The target is a bacterial morphogenetic protein.

Target sequence: MSQAKERPILFSGHMVRAILNGQKTVTRREIKPSMRSADSSFELHQQEDESWRPMHTFDESCMDAKGTEHPIVCPYGQPGDRLWVREAWLADAQLDSIAPRDLSQGEPIFYPADGSVRQTGCAMISQGRGRPSIHMPRWASRILLEVTDVRVERLQDISEEQAEAEGVGFLRHAPDADETLTAAQLFECLWSSINGDESWSGNPWVWVVEFKRIEP

Starting binder sequence: MKSKKEIKKEKELKELLEELVEKELILQEDKEDVLEALEKGYPVNELKQAAIDLAETEYKIKNQ

Predicted complex (target, then binder):
């Protein structure tokens, strides 16, 4: 039995709240082949169950023991693996000059996404400056996800149910929210705000990663 | 080798970071850290979201 692997994943404050509220159980990430050499290519292979699997394809001069085709591995893992969430965070103001790696693991941590505090010892006296999610150490992460499914889909094939599960509900509370927009239309807005309008219209292939929250 | 789309996304990220520093919503050190993460291979869109989230956090703190 192989060990489940843990990988970090970044989420915005809105997405963190959606995960904590149980609204968000899936995330879509564009498939970006890491190889652009002259001796390889990228293509999608439809399987017997009609699912799609991305493949690196090499010419014969680059063949290895697996031949000329190798599956592209999802960077977020496979079912049974875990994702630990990195989000914006901060420590006590007295510690603002202290790098994340130098913080005691017993320090209280404040999470701006929902205003909660991780406290294992002394209370936080004063909120420090915000710290970027990319520097959040594993011990400060409060959200652990278990991957339950990984699929490949076209971005625009998202269903209403899947769009709701992407956590778009917060967009309905925005000033001037258009009450006529469907969940898929809200997801298009969210995607475009992050990735640009050209990304949505290009209808790229995406990893669809489903997950459930588990005890960290 | 980077695509034209990736180069454009990286330029937009750098412009966003400059704007956020100018508005005092992130520190110059934060901008440098994000750019270092970019060089280490973090996806541009994730870094953009991290920068926006940090800026929103600082904005909320300043307006308490």
């Amino acid at each position: 039995m192989s060990q489940a692997k843990e990988r970090p994943i970044l989420f915005s404050g809105h997405m963190v709240r959606a995960i904590l509220n149980g609204q968000k159980t899936v995330t879509r990430r564009e498939i970006k082949p890491s190889m652009r050499s002259a001796d390889s290519s990228f293509e999608l292979h439809q399987q017997e169950d009609e699912s799609w699997r991305p493949m690196h394809t090499f010419d014969e001069s680059c063949m290895d023991a697996k031949g000329t085709e190798h599956p592209i591995v999802c960077p977020y893992g496979q079912p049974g693996d875990r994702l630990w969430v990195r989000e914006a965070w901060l420590a006590d103001a007295q510690l603002d000059s202290i790098a994340p790696r130098d913080l005691s693991q017993g320090e209280p941590i404040f999470y701006p996404a929902d205003g909660s505090v991780r406290q294992t010892g002394c209370a936080m006296i004063s909120q420090g400056r915000g710290r970027p999610s990319i520097h959040m150490p594993r011990w400060a992460s409060r959200i652990l996800l278990e991957v339950t499914d990984v699929r490949v889909e076209r971005l625009q094939d998202i269903s209403e149910e899947q769009a709701e599960a992407e956590g778009v509900g917060f967009l309905r509370h925005a000033p001037d929210a258009d009450e006529t927009l469907t969940a898929a239309q809200l997801f298009e807005c969210l995607w475009s705000s992050i990735n640009g309008d050209e990304s949505w219209s290009g209808n790229p292939w995406v990893w669809v990663v489903e997950f459930k929250r588990i005890e960290p | 080798m980077k695509s034209k789309k990736e180069i454009k996304k990286e330029k937009e990220l750098k412009e966003l970071l400059e704007e956020l520093v100018e508005k005092e919503l992130i520190l110059q050190e934060d901008k440098e850290d994000v750019l270092e993460a970019l060089e280490k291979g973090y996806p541009v869109n994730e870094l953009k979201q991290a920068a926006i989230d940090l800026a929103e956090t600082e904005y909320k703190i300043k307006n308490q």

Every structure and binding outcome we discuss is a computed prediction, and none has been measured.

## Mutant 1: position 49

The variant with Q to M at binder position 49 is predicted to bind more strongly. On the binder's third helix, Q49 rests against target S12 and I194, while methionine lies against L10, F11 and S12. A flexible, nonpolar side chain plausibly suits this largely hydrophobic patch better than an amide does. This mutant becomes the incumbent, our best design so far.

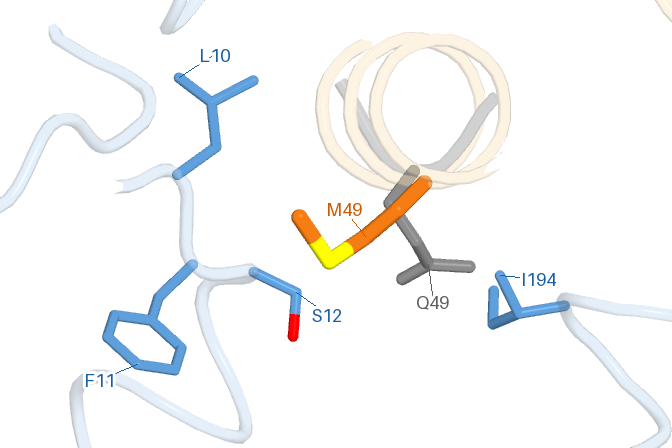
Q to M at position 49 beside target L10, F11, S12 and I194, with the old side chain gray, the new one orange and target residues blue. These views use one predicted model apiece and draw its polar contacts as dashes; some don't hold up in repeat predictions, and the text doesn't count them.

## Mutant 2: position 49

Grafting M to S at position 49 onto the incumbent loosens its predicted grip. The serine mutant cannot be placed reliably, so we have no new contacts to read. Serine is probably too short and polar to replace methionine against target L10, F11 and S12. We keep M49.

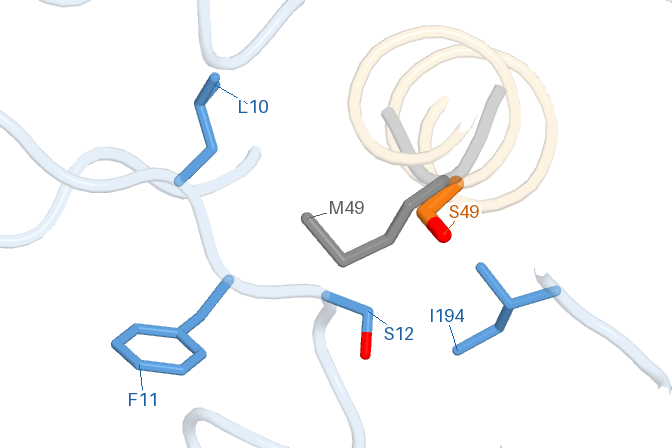
M to S at position 49, with target L10, F11, S12 and I194.

## Mutant 3: position 1

Swap M to F at position 1, and predicted binding ends up much like the incumbent's. The binder's terminal methionine has no lasting contact, and phenylalanine only grazes target M35 and A38, apparently burying too little of its ring to matter. M1 stays.

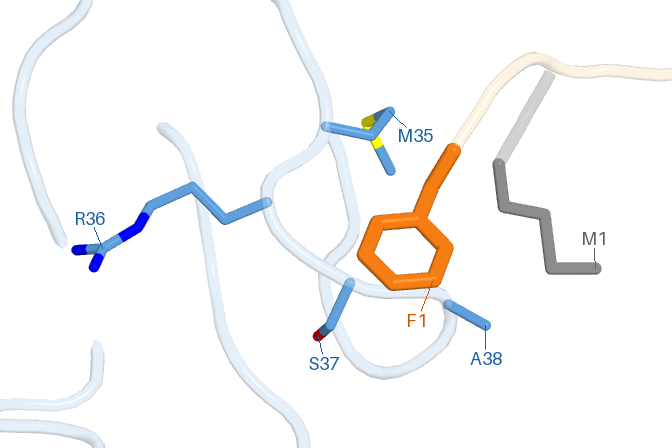
M to F at position 1, with target M35, R36, S37 and A38.

## Mutant 4: position 50

The variant with A to V at position 50 is expected to bind more strongly. From the third helix, alanine scarcely reaches target S133 and I134, whereas valine settles against I134. Its extra methyl groups likely fill a gap beside that hydrophobic side chain. We carry V50 forward with M49.

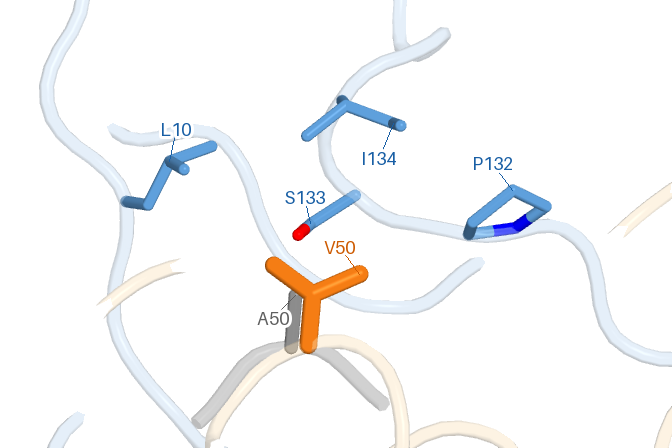
A to V at position 50, with target L10, P132, S133 and I134.

## Mutant 5: position 1

Making the change M to I at position 1 leaves the incumbent's modelled grip about the same. The terminal methionine now brushes target R36, and isoleucine brushes M35 and R36. As with phenylalanine, such glancing contact seems to offer little, and we pass over the change.

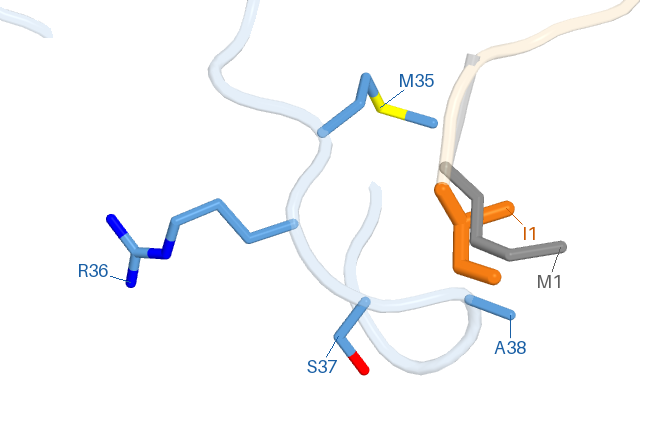
M to I at position 1, with target M35, R36, S37 and A38.

## Mutant 6: position 26

Swap I to Y at position 26, and we get a weaker predicted binder. In this binder loop, isoleucine lightly touches target R129, while tyrosine finds no stable partner. Elsewhere, binder L47 gains packing against target I134, and binder E58 a hydrogen bond to the backbone of target G130. These contacts do not explain the decline. We retain I26.

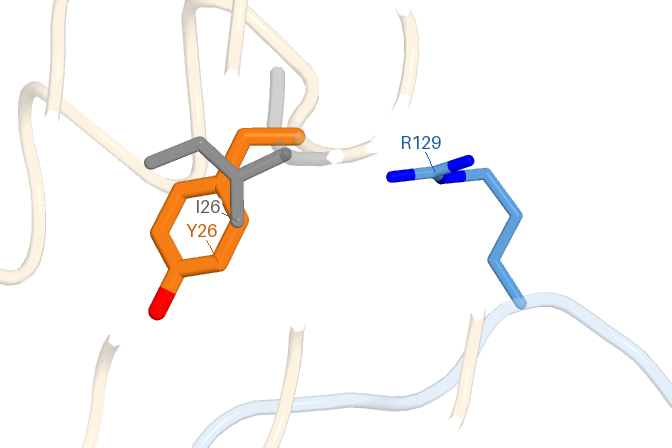
I to Y at position 26, with target R129.

## Mutant 7: position 27

The variant with L to V at position 27 is predicted to bind about as strongly as the incumbent. Either side chain leans from the binder's loop onto target R129, presumably using the arginine's hydrocarbon stretch. The shorter one seems sufficient but brings no advantage, so L27 remains.

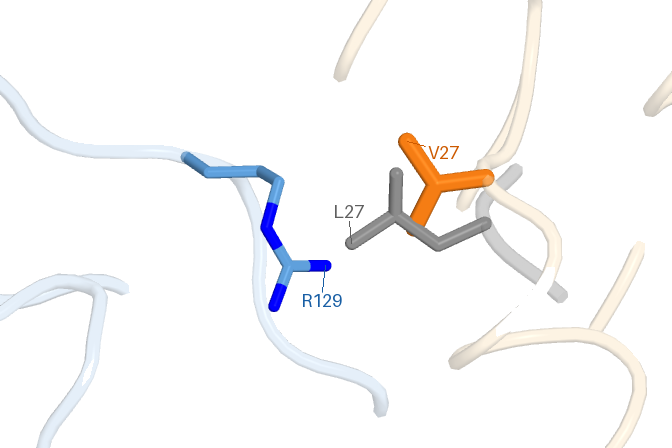
L to V at position 27, with target R129.

## Mutant 8: position 57

Introducing T to K at position 57 weakens the incumbent's computed hold. Threonine, on the third helix, sits against target P112. Lysine keeps that contact and reaches target L90, while binder V50 picks up target P132. The cost of putting a charge among nonpolar residues may outweigh the added packing. We set lysine aside.

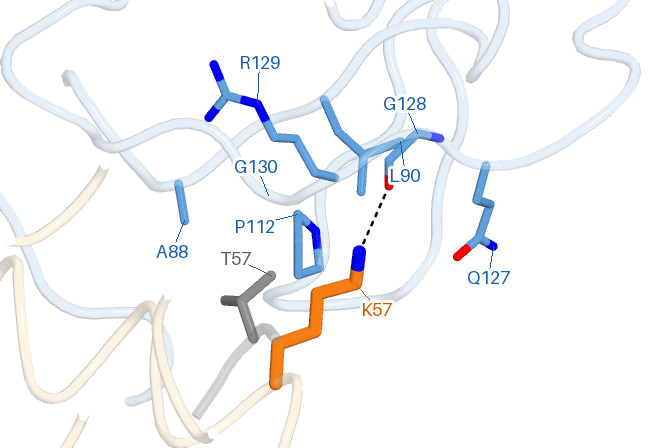
T to K at position 57, with target residues including A88, L90, P112 and R129.

## Mutant 9: position 57

Swap T to I at position 57, and the design ends up a stronger predicted binder. Isoleucine meets target P112 as threonine does, while binder E46 gains packing with target L10 and binder V50 with target P132. That last contact also appears with lysine, so it is unlikely to be the whole explanation. A fully nonpolar side chain probably suits the proline ring better than a hydroxyl or a charge. I57 joins the incumbent.

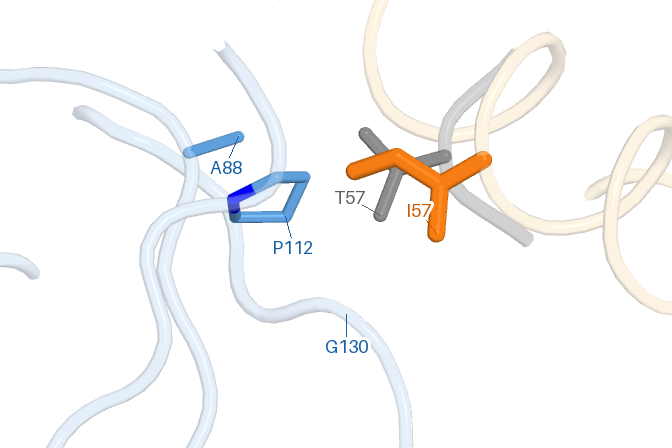
T to I at position 57, with target A88, P112 and G130.

## Mutant 10: position 42

The variant with Y to W at position 42 is expected to bind about as well as the incumbent. In this binder loop, both rings cover target L10 and I134, but tryptophan lacks tyrosine's hydrogen bond to target R86. Either that bond adds little or the larger ring makes up for it. We stay with Y42.

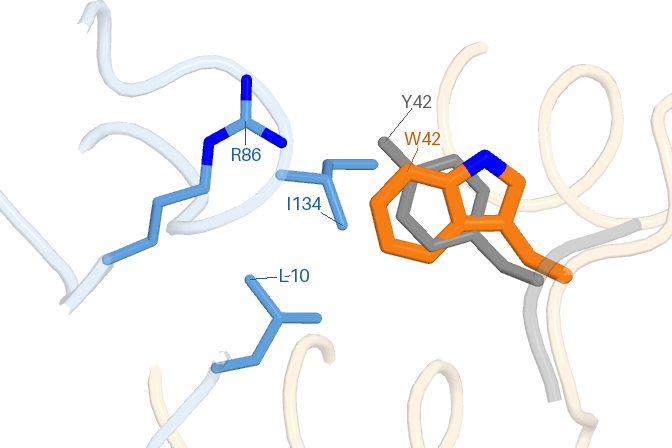
Y to W at position 42, with target L10, R86 and I134.

## Mutant 11: position 58

Grafting E to Y at position 58 onto the incumbent loosens its modelled grip. The glutamate, on the third helix, forms a salt bridge with target R129, whereas tyrosine makes no persistent contact. Losing a charge pair with nothing in return is the likely cost, and we keep E58.

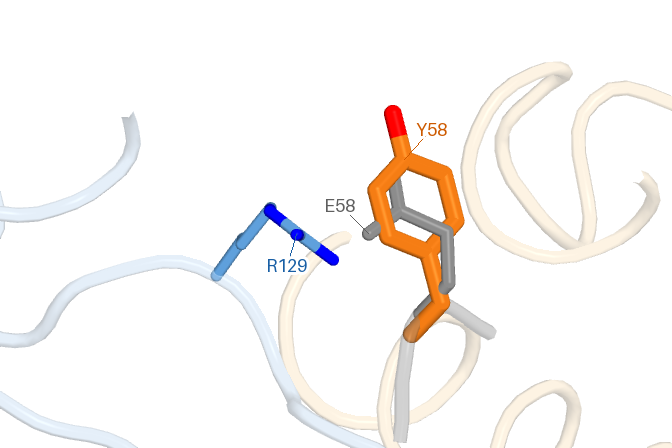
E to Y at position 58, with target R129.

## Mutant 12: position 61

Swap I to Q at position 61, and predicted binding comes out stronger. Late in the third helix, isoleucine has no steady partner, but glutamine hydrogen bonds to the backbone of target G128. Binder N45 also gains packing against target N195, and binder I57 against target G130. The amide may anchor this end of the helix by a bond that isoleucine cannot make. We carry Q61 forward.

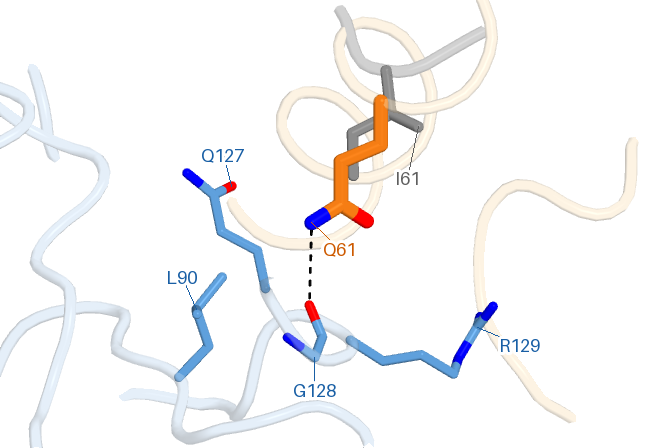
I to Q at position 61, with target L90, Q127, G128 and R129.

## Mutant 13: position 5

The variant with K to M at position 5 has roughly the incumbent's predicted affinity. On the first helix, lysine does not consistently engage the target, while methionine rests against target E198. A nonpolar side chain may gain little from touching a charged one. K5 stays.

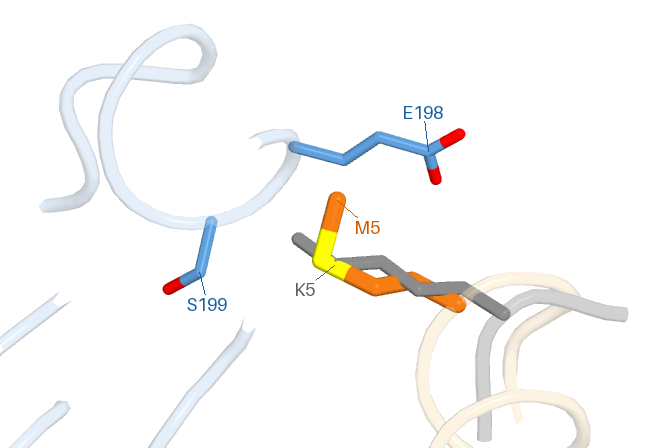
K to M at position 5, with target E198 and S199.

## Mutant 14: position 43

Adding P to E at position 43 leaves the computed grip essentially unchanged. The binder's loop proline has no lasting contact, while glutamate forms a salt bridge with target K32, and binder Y42 regains its hydrogen bond to target R86. Polar groups give up water to pair, which may cancel the benefit here. We retain P43.

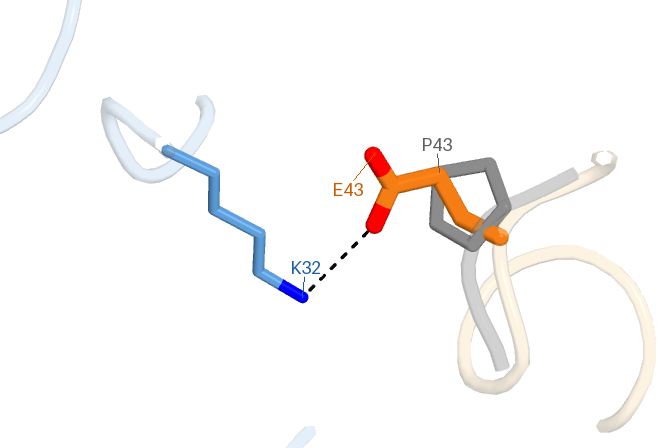
P to E at position 43, with target K32.

## Mutant 15: position 34

Swap V to L at position 34, and the design is predicted to bind much like the incumbent. Valine, on the second helix, makes no regular contact, and leucine just skims target I134. Binder D33 gains a hydrogen bond to target H135, and binder M49 trades target I194 for L10 and F11. Meanwhile, binder N45 loses its packing with target N195, and binder E46 its salt bridge with target R29. Gains and losses appear to balance, and V34 stays.

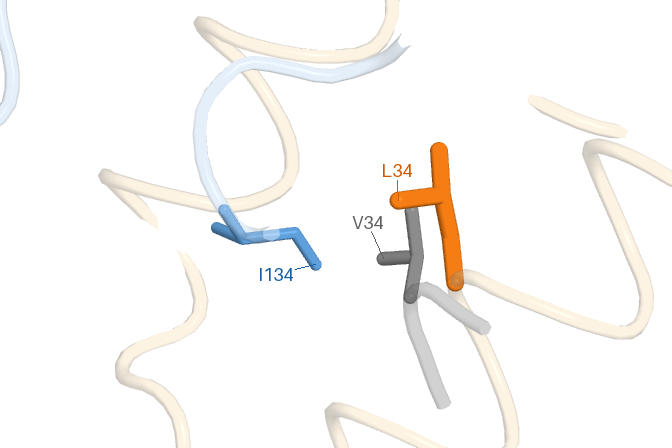
V to L at position 34, with target I134.

## Mutant 16: position 54

The variant with L to D at position 54 is predicted to bind far less strongly. From the middle of the third helix, leucine nestles against target G130, R131 and P132. With aspartate, no trustworthy bound arrangement emerges. We can only infer that a short, charged side chain gives up this packing and is costly to bury, even near an arginine. We keep L54.

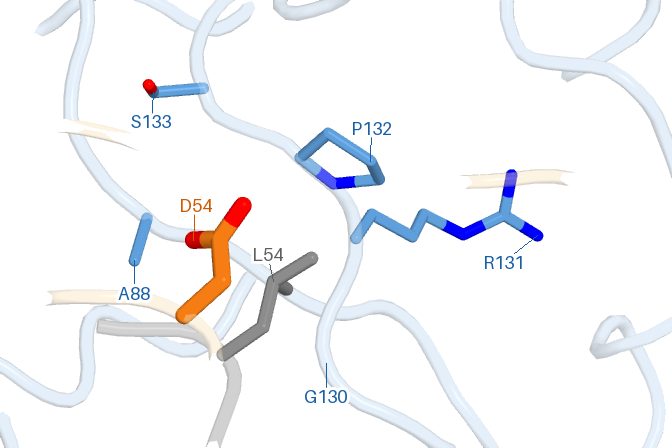
L to D at position 54, with target A88, G130, R131, P132 and S133.

## The resulting design

The best design overall combines Q to M at position 49, A to V at position 50, T to I at position 57 and I to Q at position 61. Its predicted binding is far better than the starting binder's, and its interface is modelled with confidence.

Final binder sequence: MKSKKEIKKEKELKELLEELVEKELILQEDKEDVLEALEKGYPVNELKMVAIDLAEIEYKQKNQ

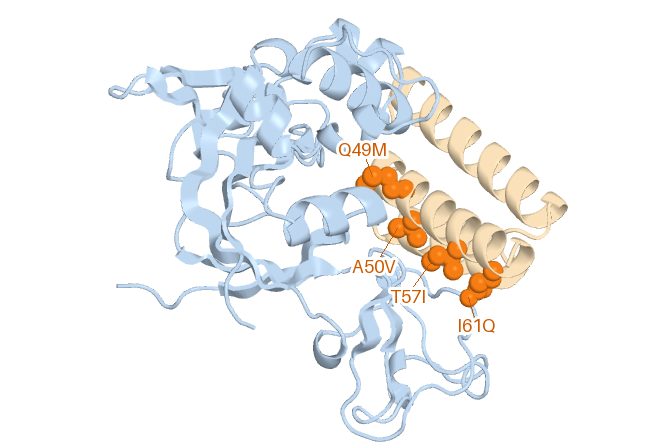
The whole final complex, with the target pale blue, the binder pale orange and side chains that differ from the start as orange spheres.

So what does this target want? The predictions favor a nonpolar face on the binder's third helix. In the final complex, flexible M49 lies against target S12 and I194, branched V50 against P132, L54 against G130 through P132, and I57 against P112 and G130.

Around that face, they favor polar side chains with definite partners: an acid at binder position 58 for target R129, and an amide at 61 for the backbone of target G128. Either tyrosine or tryptophan serves at binder position 42, and either leucine or valine at 27. Binder K8, D33, N45, E46, K48 and D53 also meet the target, though no mutant tests them directly.

The predictions give little reward for the extra contacts tried at binder positions 1, 5, 34 and 43. They argue against serine at 49, lysine at 57, tyrosine at 26 or 58 and, above all, aspartate in place of leucine at 54.